The target is a peptidylprolyl isomerase.

Target sequence: MADKIKCSHILVKKQGEALAVQERLKAGEKFGKLAKELSIDGGSAKRDGSLGYFGRGKMVKPFEDAAFRLQVGEVSEPVKSEFGYHVIKRLG

Starting nanobody, numbered sequentially along the chain: QVQLQESGGGLVQPGGSLRLSCAASGSIIRYATVGWYRQPPGKQREWVATIDIMMRTKYADSVKGRFAISRDNAKNTVYLQMNDLKPEDTAVYYCNADTKDGESWGQGTQVTVSS

Here is the predicted structure of the unmutated complex.
């Protein structure tokens, strides 16, 4: 029984960039490809944006709240944090 | 290009403590995942700890509860606090920054835990 979720994210500095990521995802571009291309989170970008599994209390609050609301397969709207704007996909 | 420089290694008695620093220059590491690795004498390099951009930390089982990784983005530096040191912690410790533009390694700092 896991109270952890698995997510990927694409982190960009500006809201407009995150909105553009959303549009490219809606157009059918793959999340992992966009993460490698655009994400400024160097560690996760190389792994298709993957952050692995995490529980509550492990991420910054805005990210955590958005991620735990997602259904598996769902992609979030841009989420602002002190690091920039996140586009989050829940994988598990 | 980010350049990494480790410091803070040395000789310490079992049960003692050391704090390693990994100072970055040439680029900001705020957006990098940073890790500590170590190479014990005659053995392969092994992972010790990582900290990501959102301050999430992960540790190898052998160091959990004894080591703490932290970052100070204002100083462009990552630390490894090592407590309750054991002879098996003897190794060259390396930091690694995994940036969008590539992976960078420091030169290493020697930690020796001697009875």
């Amino acid at each position: 029984m896991a109270d952890k979720i698995k997510c990927s994210h694409i982190l960009v500095k500006k809201q407009g960039e995150a909105l553009a990521v959303q549009e490219r995802l809606k157009a059918g571009e793959k999340f992992g490809k966009l993460a490698k291309e655009l994400s400024i989170d160097g560690g996760s970008a190389k792994r298709d944006g993957s952050l692995g599994y995490f529980g509550r209390g492990k991420m910054v609050k805005p990210f955590e709240d958005a991620a735990f609301r997602l259904q598996v397969g769902e992609v979030s709207e841009p989420v602002k944090s002190e690091f920039g704007y996140h586009v989050i996909k829940r994988l598990g | 290009q980010v350049q990494l420089q480790e410091s803070g290694g040395g000789l310490v008695q079992p049960g003692g403590s050391l704090r390693l620093s990994c100072a970055a220059s040439g680029s900001i590491i705020r957006y990098a995942t940073v890790g500590w690795y170590r190479q014990p004498p005659g053995k392969q390099r092994e992972w010790v700890a990582t900290i990501d951009i959102m301050m999430r930390t992960k540790y190898a089982d052998s160091v959990k509860g004894r080591f703490a990784i932290s970052r100070d983005n204002a100083k462009n530096t990552v630390y490894l606090q090592m407590n309750d040191l054991k002879p098996e912690d003897t190794a060259v410790y390396y930091c690694n920054a995994d940036t969008k533009d590539g992976e960078s390694w420091g030169q290493g700092t020697q930690v020796t835990v001697s009875s």

All structures and binding outcomes below are computed predictions, and none comes from an assay.

## Step 1: M54F

Binder M54 in CDR2 has no assignable contacts, because the starting design cannot be placed reliably on the target. When M54F is applied, binding should strengthen greatly, and the variant becomes the current lead. The new ring lies against target H9, L51, M59, V60, F63, F83 and H86. This largely hydrophobic pocket probably suits a rigid aromatic group better than a flexible methionine.

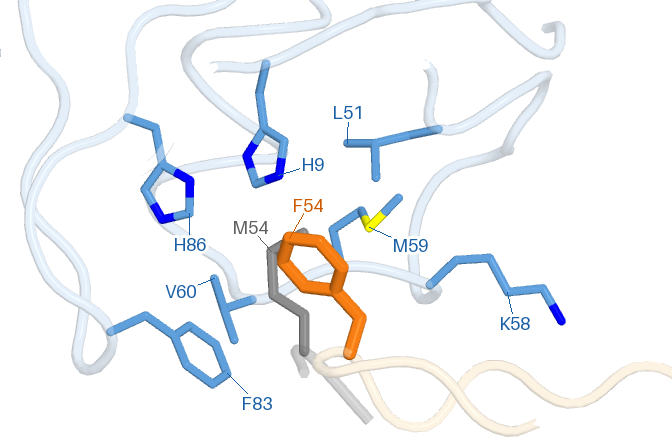
M54F near target H9, L51, M59, V60, F83 and H86, with the old side chain gray, the new one orange and target residues blue. Dashes in these pictures mark polar contacts in a single prediction; a bond that most other predictions lack is treated as absent in the text.

## Step 2: T33S, F54R, E103K

Binder T33 (CDR1) grazes target D41 and G43, F54 fills the pocket, and E103 (CDR3) brushes target K46. The predicted call for the three replacements is much worse. No reliable binding mode remains. Burying a charged arginine among nonpolar residues is a plausible cause, although its effect is not isolated.

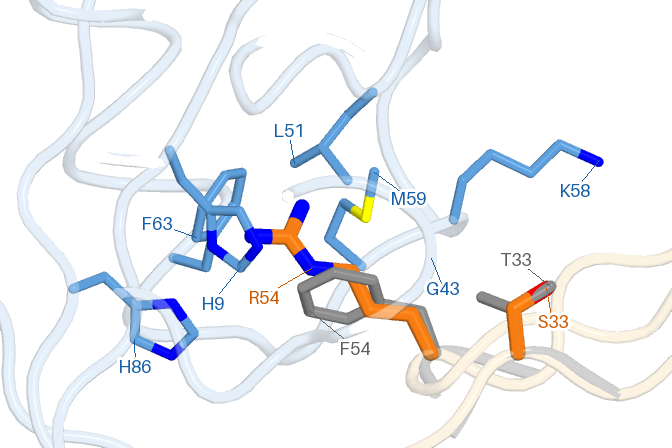
F54R and T33S, overlaid on the earlier design's pose, near target H9, G43, L51, M59, F63 and H86.

## Step 3: R56L

Binder R56 in CDR2 hydrogen-bonds to the backbone of target L51 and rests against L51 and M59. In predicted binding, R56L is a large setback from the current lead. The variant cannot be placed with confidence. Leucine is shorter and has no side-chain donor, so loss of the hydrogen bond may be responsible.

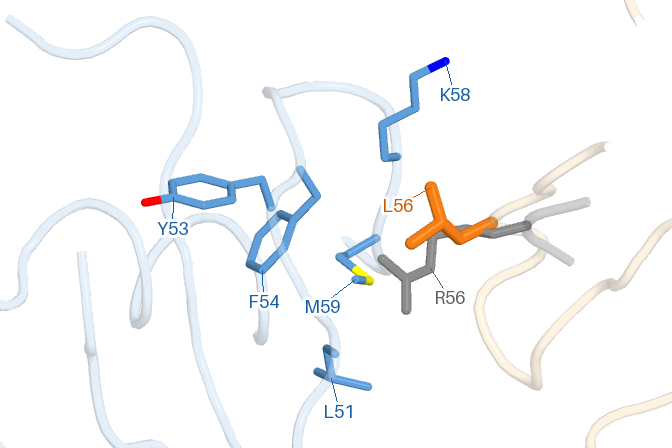
R56L beside target L51, Y53, F54, K58 and M59.

## Step 4: F54Y

Binder F54 sits in the pocket that includes target M59, V60 and F63. With F54Y, binding is expected to weaken sharply. The position of the nanobody becomes uncertain. Tyrosine adds only a hydroxyl, which suggests that the pocket lacks either room or a polar partner for it.

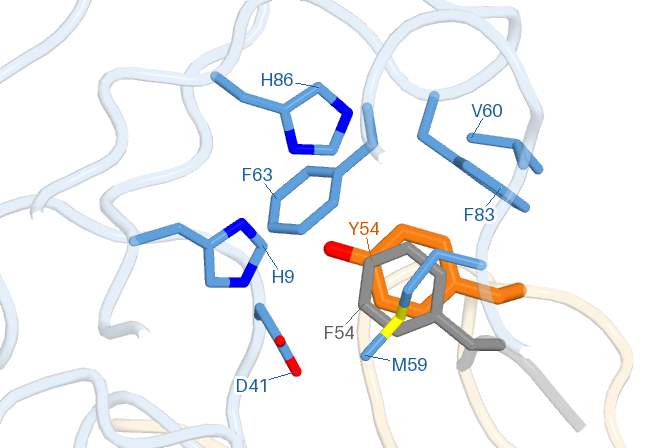
F54Y among target H9, D41, M59, V60, F63, F83 and H86.

## Step 5: R30I, V34M, F54M

In CDR1, binder R30 forms a salt bridge with target E82 and touches F83, while V34 makes no lasting contact. F54 occupies the pocket. The computed verdict on the set is much worse.

I30 keeps F83 but loses the salt bridge, and M34 remains unengaged. M54 reaches only target M59, F63 and F83. Elsewhere, binder T99 gains a backbone hydrogen bond to target K46, and binder K100 leaves target I40. Poorer pocket filling would agree with step 1, but the other replacements may contribute.

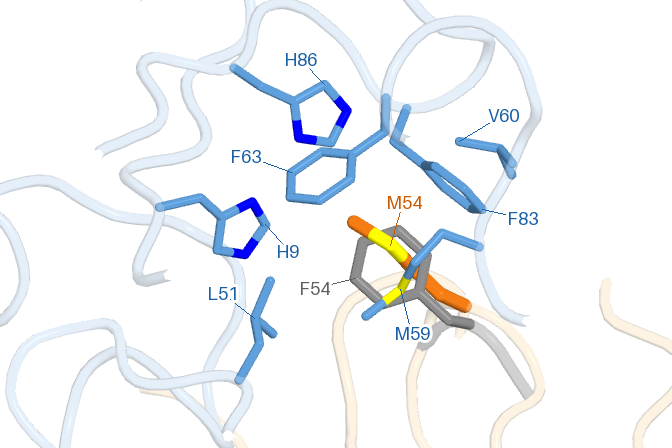
F54M among target H9, L51, M59, V60, F63, F83 and H86.

## Step 6: D98I

Binder D98 in CDR3 lies against target K46 and forms a salt bridge with it. In modelled binding, D98I improves on the current lead and is carried forward. I98 contacts target G43 and K46, both in a helix. Nonpolar contact with the glycine and the lysine's hydrocarbon stem may be worth more here than an exposed ion pair.

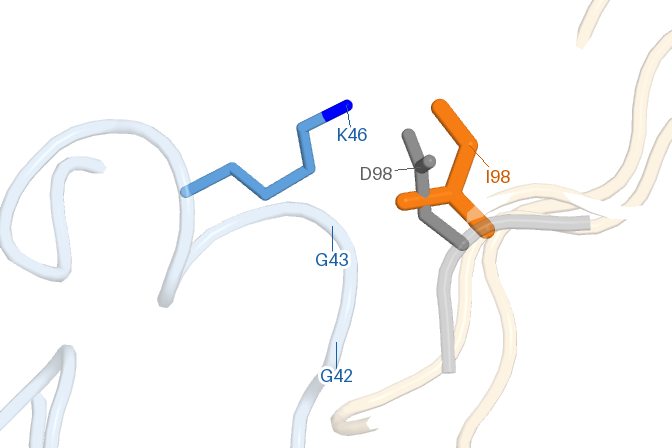
D98I beside target G42, G43 and K46.

## Step 7: R30K, V34L, M55A

In the current lead, binder R30 engages target E82 through a salt bridge and a hydrogen bond to its backbone, and also touches F83. Binder V34 and M55 (CDR2) have no persistent target contacts. When R30K, V34L and M55A are applied, binding should strengthen, and all three are retained.

K30 preserves the hydrogen bond and the F83 contact without the salt bridge, while L34 and A55 stay off the target. The contacts do not explain the gain, and no single replacement can be credited.

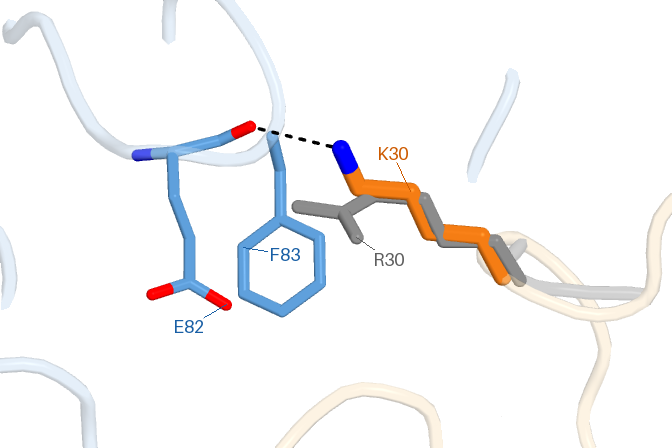
R30K beside target E82 and F83.

## Step 8: Y31R, I53A, R56E

Binder Y31 (CDR1) lies against target L11, I40 and F83. It also forms a backbone-to-backbone hydrogen bond with G42 and another bond to the F83 backbone. Binder I53 (CDR2) touches target D41 and F83, and R56 holds L51 and M59. The predicted call is much worse.

No dependable complex emerges. The set removes an aromatic ring, trims a hydrophobic side chain and reverses a charge, and any of these could be responsible.

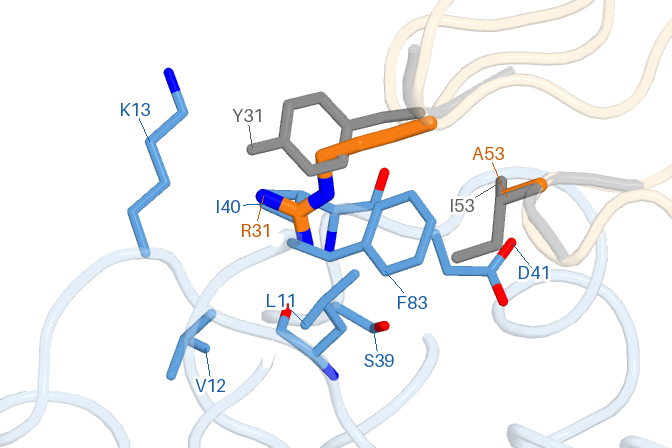
Y31R and I53A, overlaid on the earlier design's pose, near target L11, K13, I40, D41 and F83.

## Step 9: I53W

Binder I53 sits against target D41 and F83, next to the pocket-filling residue. In predicted binding, I53W falls far behind the current lead. The model no longer settles on a placement. The bulky indole probably does not fit this space and may disturb the neighbouring binder F54.

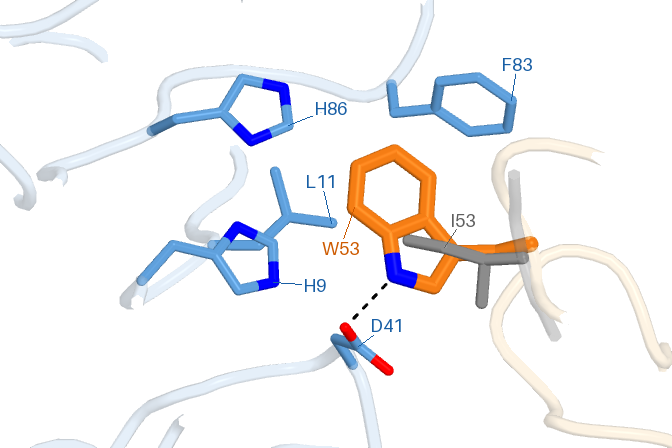
I53W near target H9, L11, D41, F83 and H86.

## Step 10: R56Y

Binder R56 contacts target M59 and L51, bonding to the latter's backbone. With R56Y, binding should weaken greatly. Y56 touches target K58 instead, and binder K100 loses target I40. Although tyrosine can donate a hydrogen bond, its rigid ring apparently cannot reproduce the reach and geometry of arginine.

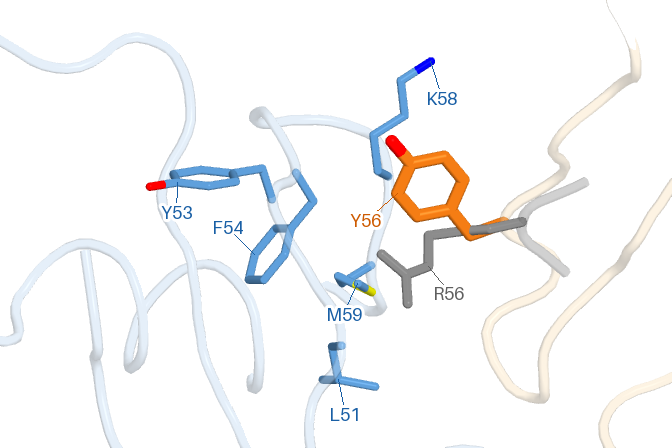
R56Y beside target L51, Y53, F54, K58 and M59.

## Step 11: Y31I

Binder Y31 spans target L11, I40 and F83 and bonds to the backbones of G42 and F83. The computed verdict on Y31I is worse. I31 keeps I40 and F83 but loses L11 and the hydrogen bonds, while binder I98 shifts from target K46 to G42. A smaller, branched side chain seems to cover less of this patch and may alter how the loop sits.

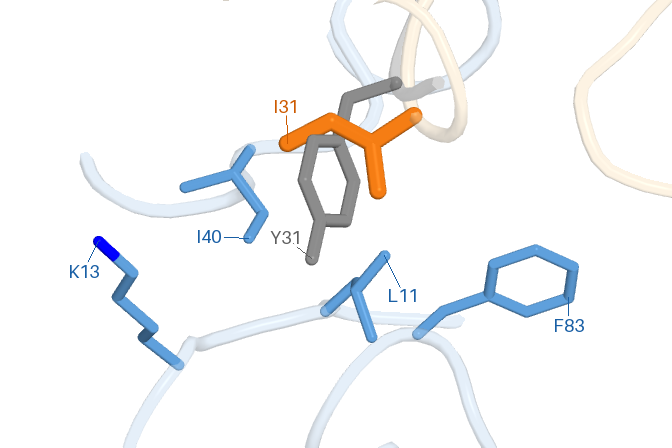
Y31I near target L11, K13, I40 and F83.

## Step 12: F54H, R56S, I98Q

Binder F54 fills the pocket, R56 bonds to the target L51 backbone, and I98 rests on target K46. In modelled binding, the combination is a large step backward from the current lead. It yields no trustworthy arrangement. Histidine and glutamine add polarity at nonpolar contacts, and serine is probably too short to reach L51, but their effects cannot be separated.

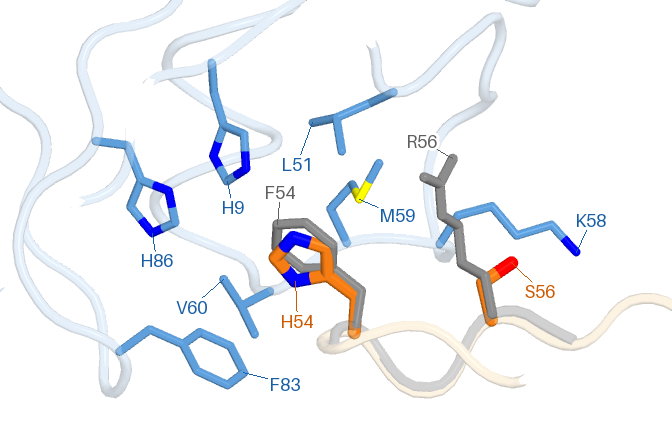
F54H and R56S, overlaid on the earlier design's pose, near target H9, L51, M59, V60, F83 and H86.

## Step 13: R56L

The replacement from step 3 is now made in a lead that also carries the changes from steps 6 and 7. Binder R56 still engages target L51 and M59. When R56L is applied, binding is expected to weaken.

This time a complex is resolved, with L56 touching only target K58. Binder Y31 also loses its backbone bond to target G42. The milder penalty suggests that the intervening replacements help the interface tolerate the loss of arginine.

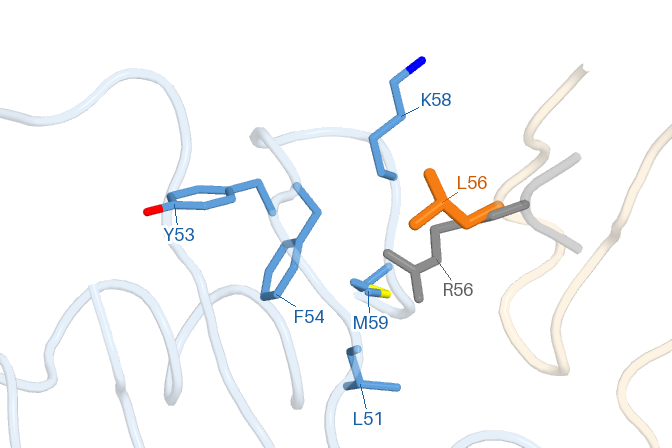
R56L near target L51, Y53, F54, K58 and M59.

## Step 14: R56F

Binder R56 supplies the bond to the target L51 backbone and contact with L51 and M59. The predicted call for R56F is much worse. Like leucine and tyrosine, phenylalanine contacts target K58 instead. A new contact between binder Y31 and target K13 does not compensate. Hydrophobic bulk appears to be a poor substitute for a long hydrogen-bond donor.

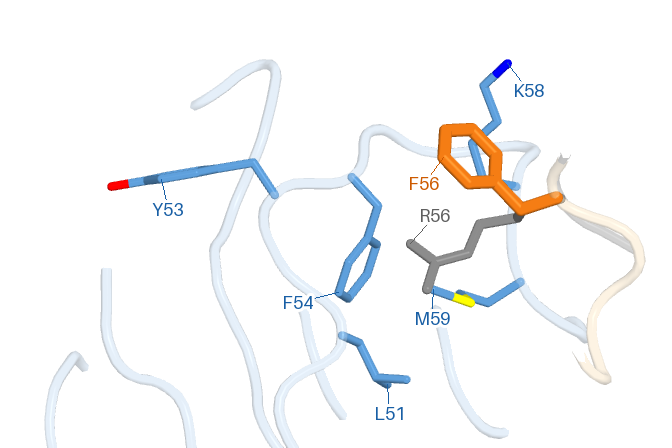
R56F beside target L51, Y53, F54, K58 and M59.

## Step 15: E103R

Binder E103 makes only glancing contact with target K46. In predicted binding, E103R is neither a clear gain nor a clear loss, and the current lead is kept. R103 finds no stable partner, and binder K100 loses target I40. Tolerance of a charge reversal suggests that position 103 is peripheral.

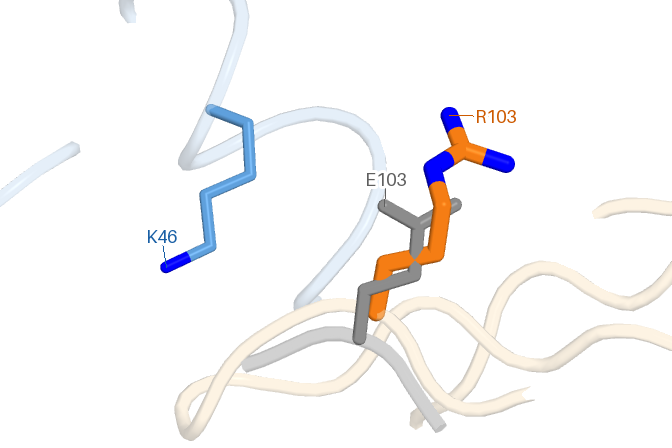
E103R near target K46.

## Step 16: I53L, F54Y, R56P

Binder I53 touches target D41 and F83, F54 occupies the pocket, and R56 engages target L51 and M59. With all three replacements, binding should weaken sharply. No reliable placement is found. F54Y was already damaging alone, and proline removes the arginine donor while constraining the loop, so the effect of I53L remains unknown.

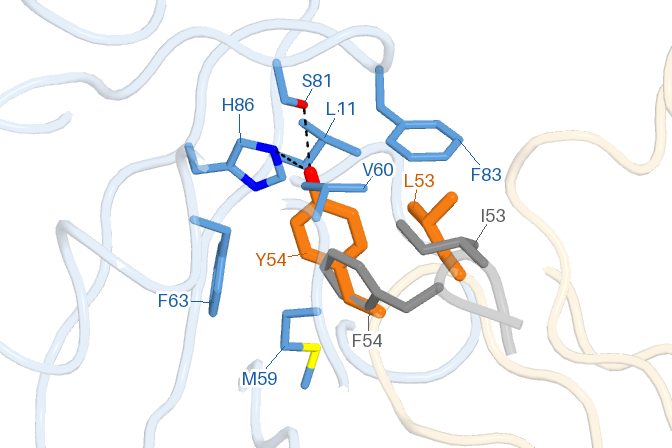
F54Y and I53L near target L11, M59, V60, F63, F83 and H86.

## Final design and target preferences

The best design overall comes from step 7 and carries R30K, V34L, M54F, M55A and D98I. It is predicted to bind far better than the starting nanobody, with a confidently modelled interface.

Final sequence: QVQLQESGGGLVQPGGSLRLSCAASGSIIKYATLGWYRQPPGKQREWVATIDIFARTKYADSVKGRFAISRDNAKNTVYLQMNDLKPEDTAVYYCNAITKDGESWGQGTQVTVSS

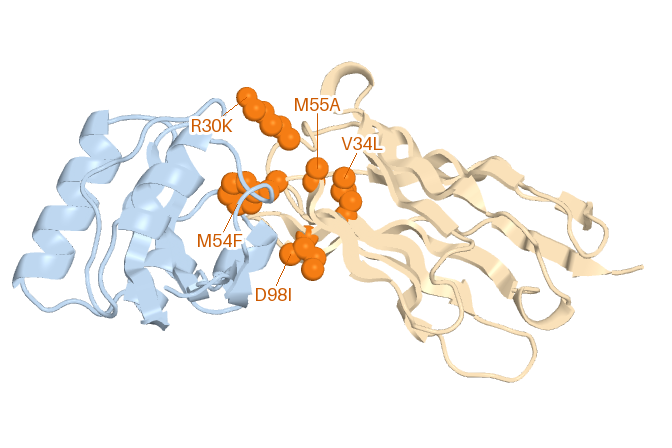
The final complex, with the target pale blue, the binder pale orange and side chains that differ from the start shown as orange spheres.

In CDR2, the predictions favor phenylalanine at binder position 54, filling the pocket formed by target H9, L51, M59, V60, F63, F83 and H86. Beside it, they favor a compact hydrophobic residue at 53, against target D41 and F83, and arginine at 56, reaching the target L51 backbone.

In CDR1, they favor tyrosine at 31 for covering target L11, I40 and F83 and bonding to the target backbone. Lysine at 30 bonds to the target E82 backbone, although its individual benefit is untested. In CDR3, isoleucine is preferred to aspartate at 98, against target K46, while binder K100 bonds to the target E37 backbone and touches I40. Position 103 tolerates either charge.

The predictions argue against methionine or polar groups at 54, tryptophan at 53, isoleucine at 31, and hydrophobic or aromatic substitutes for the arginine at 56.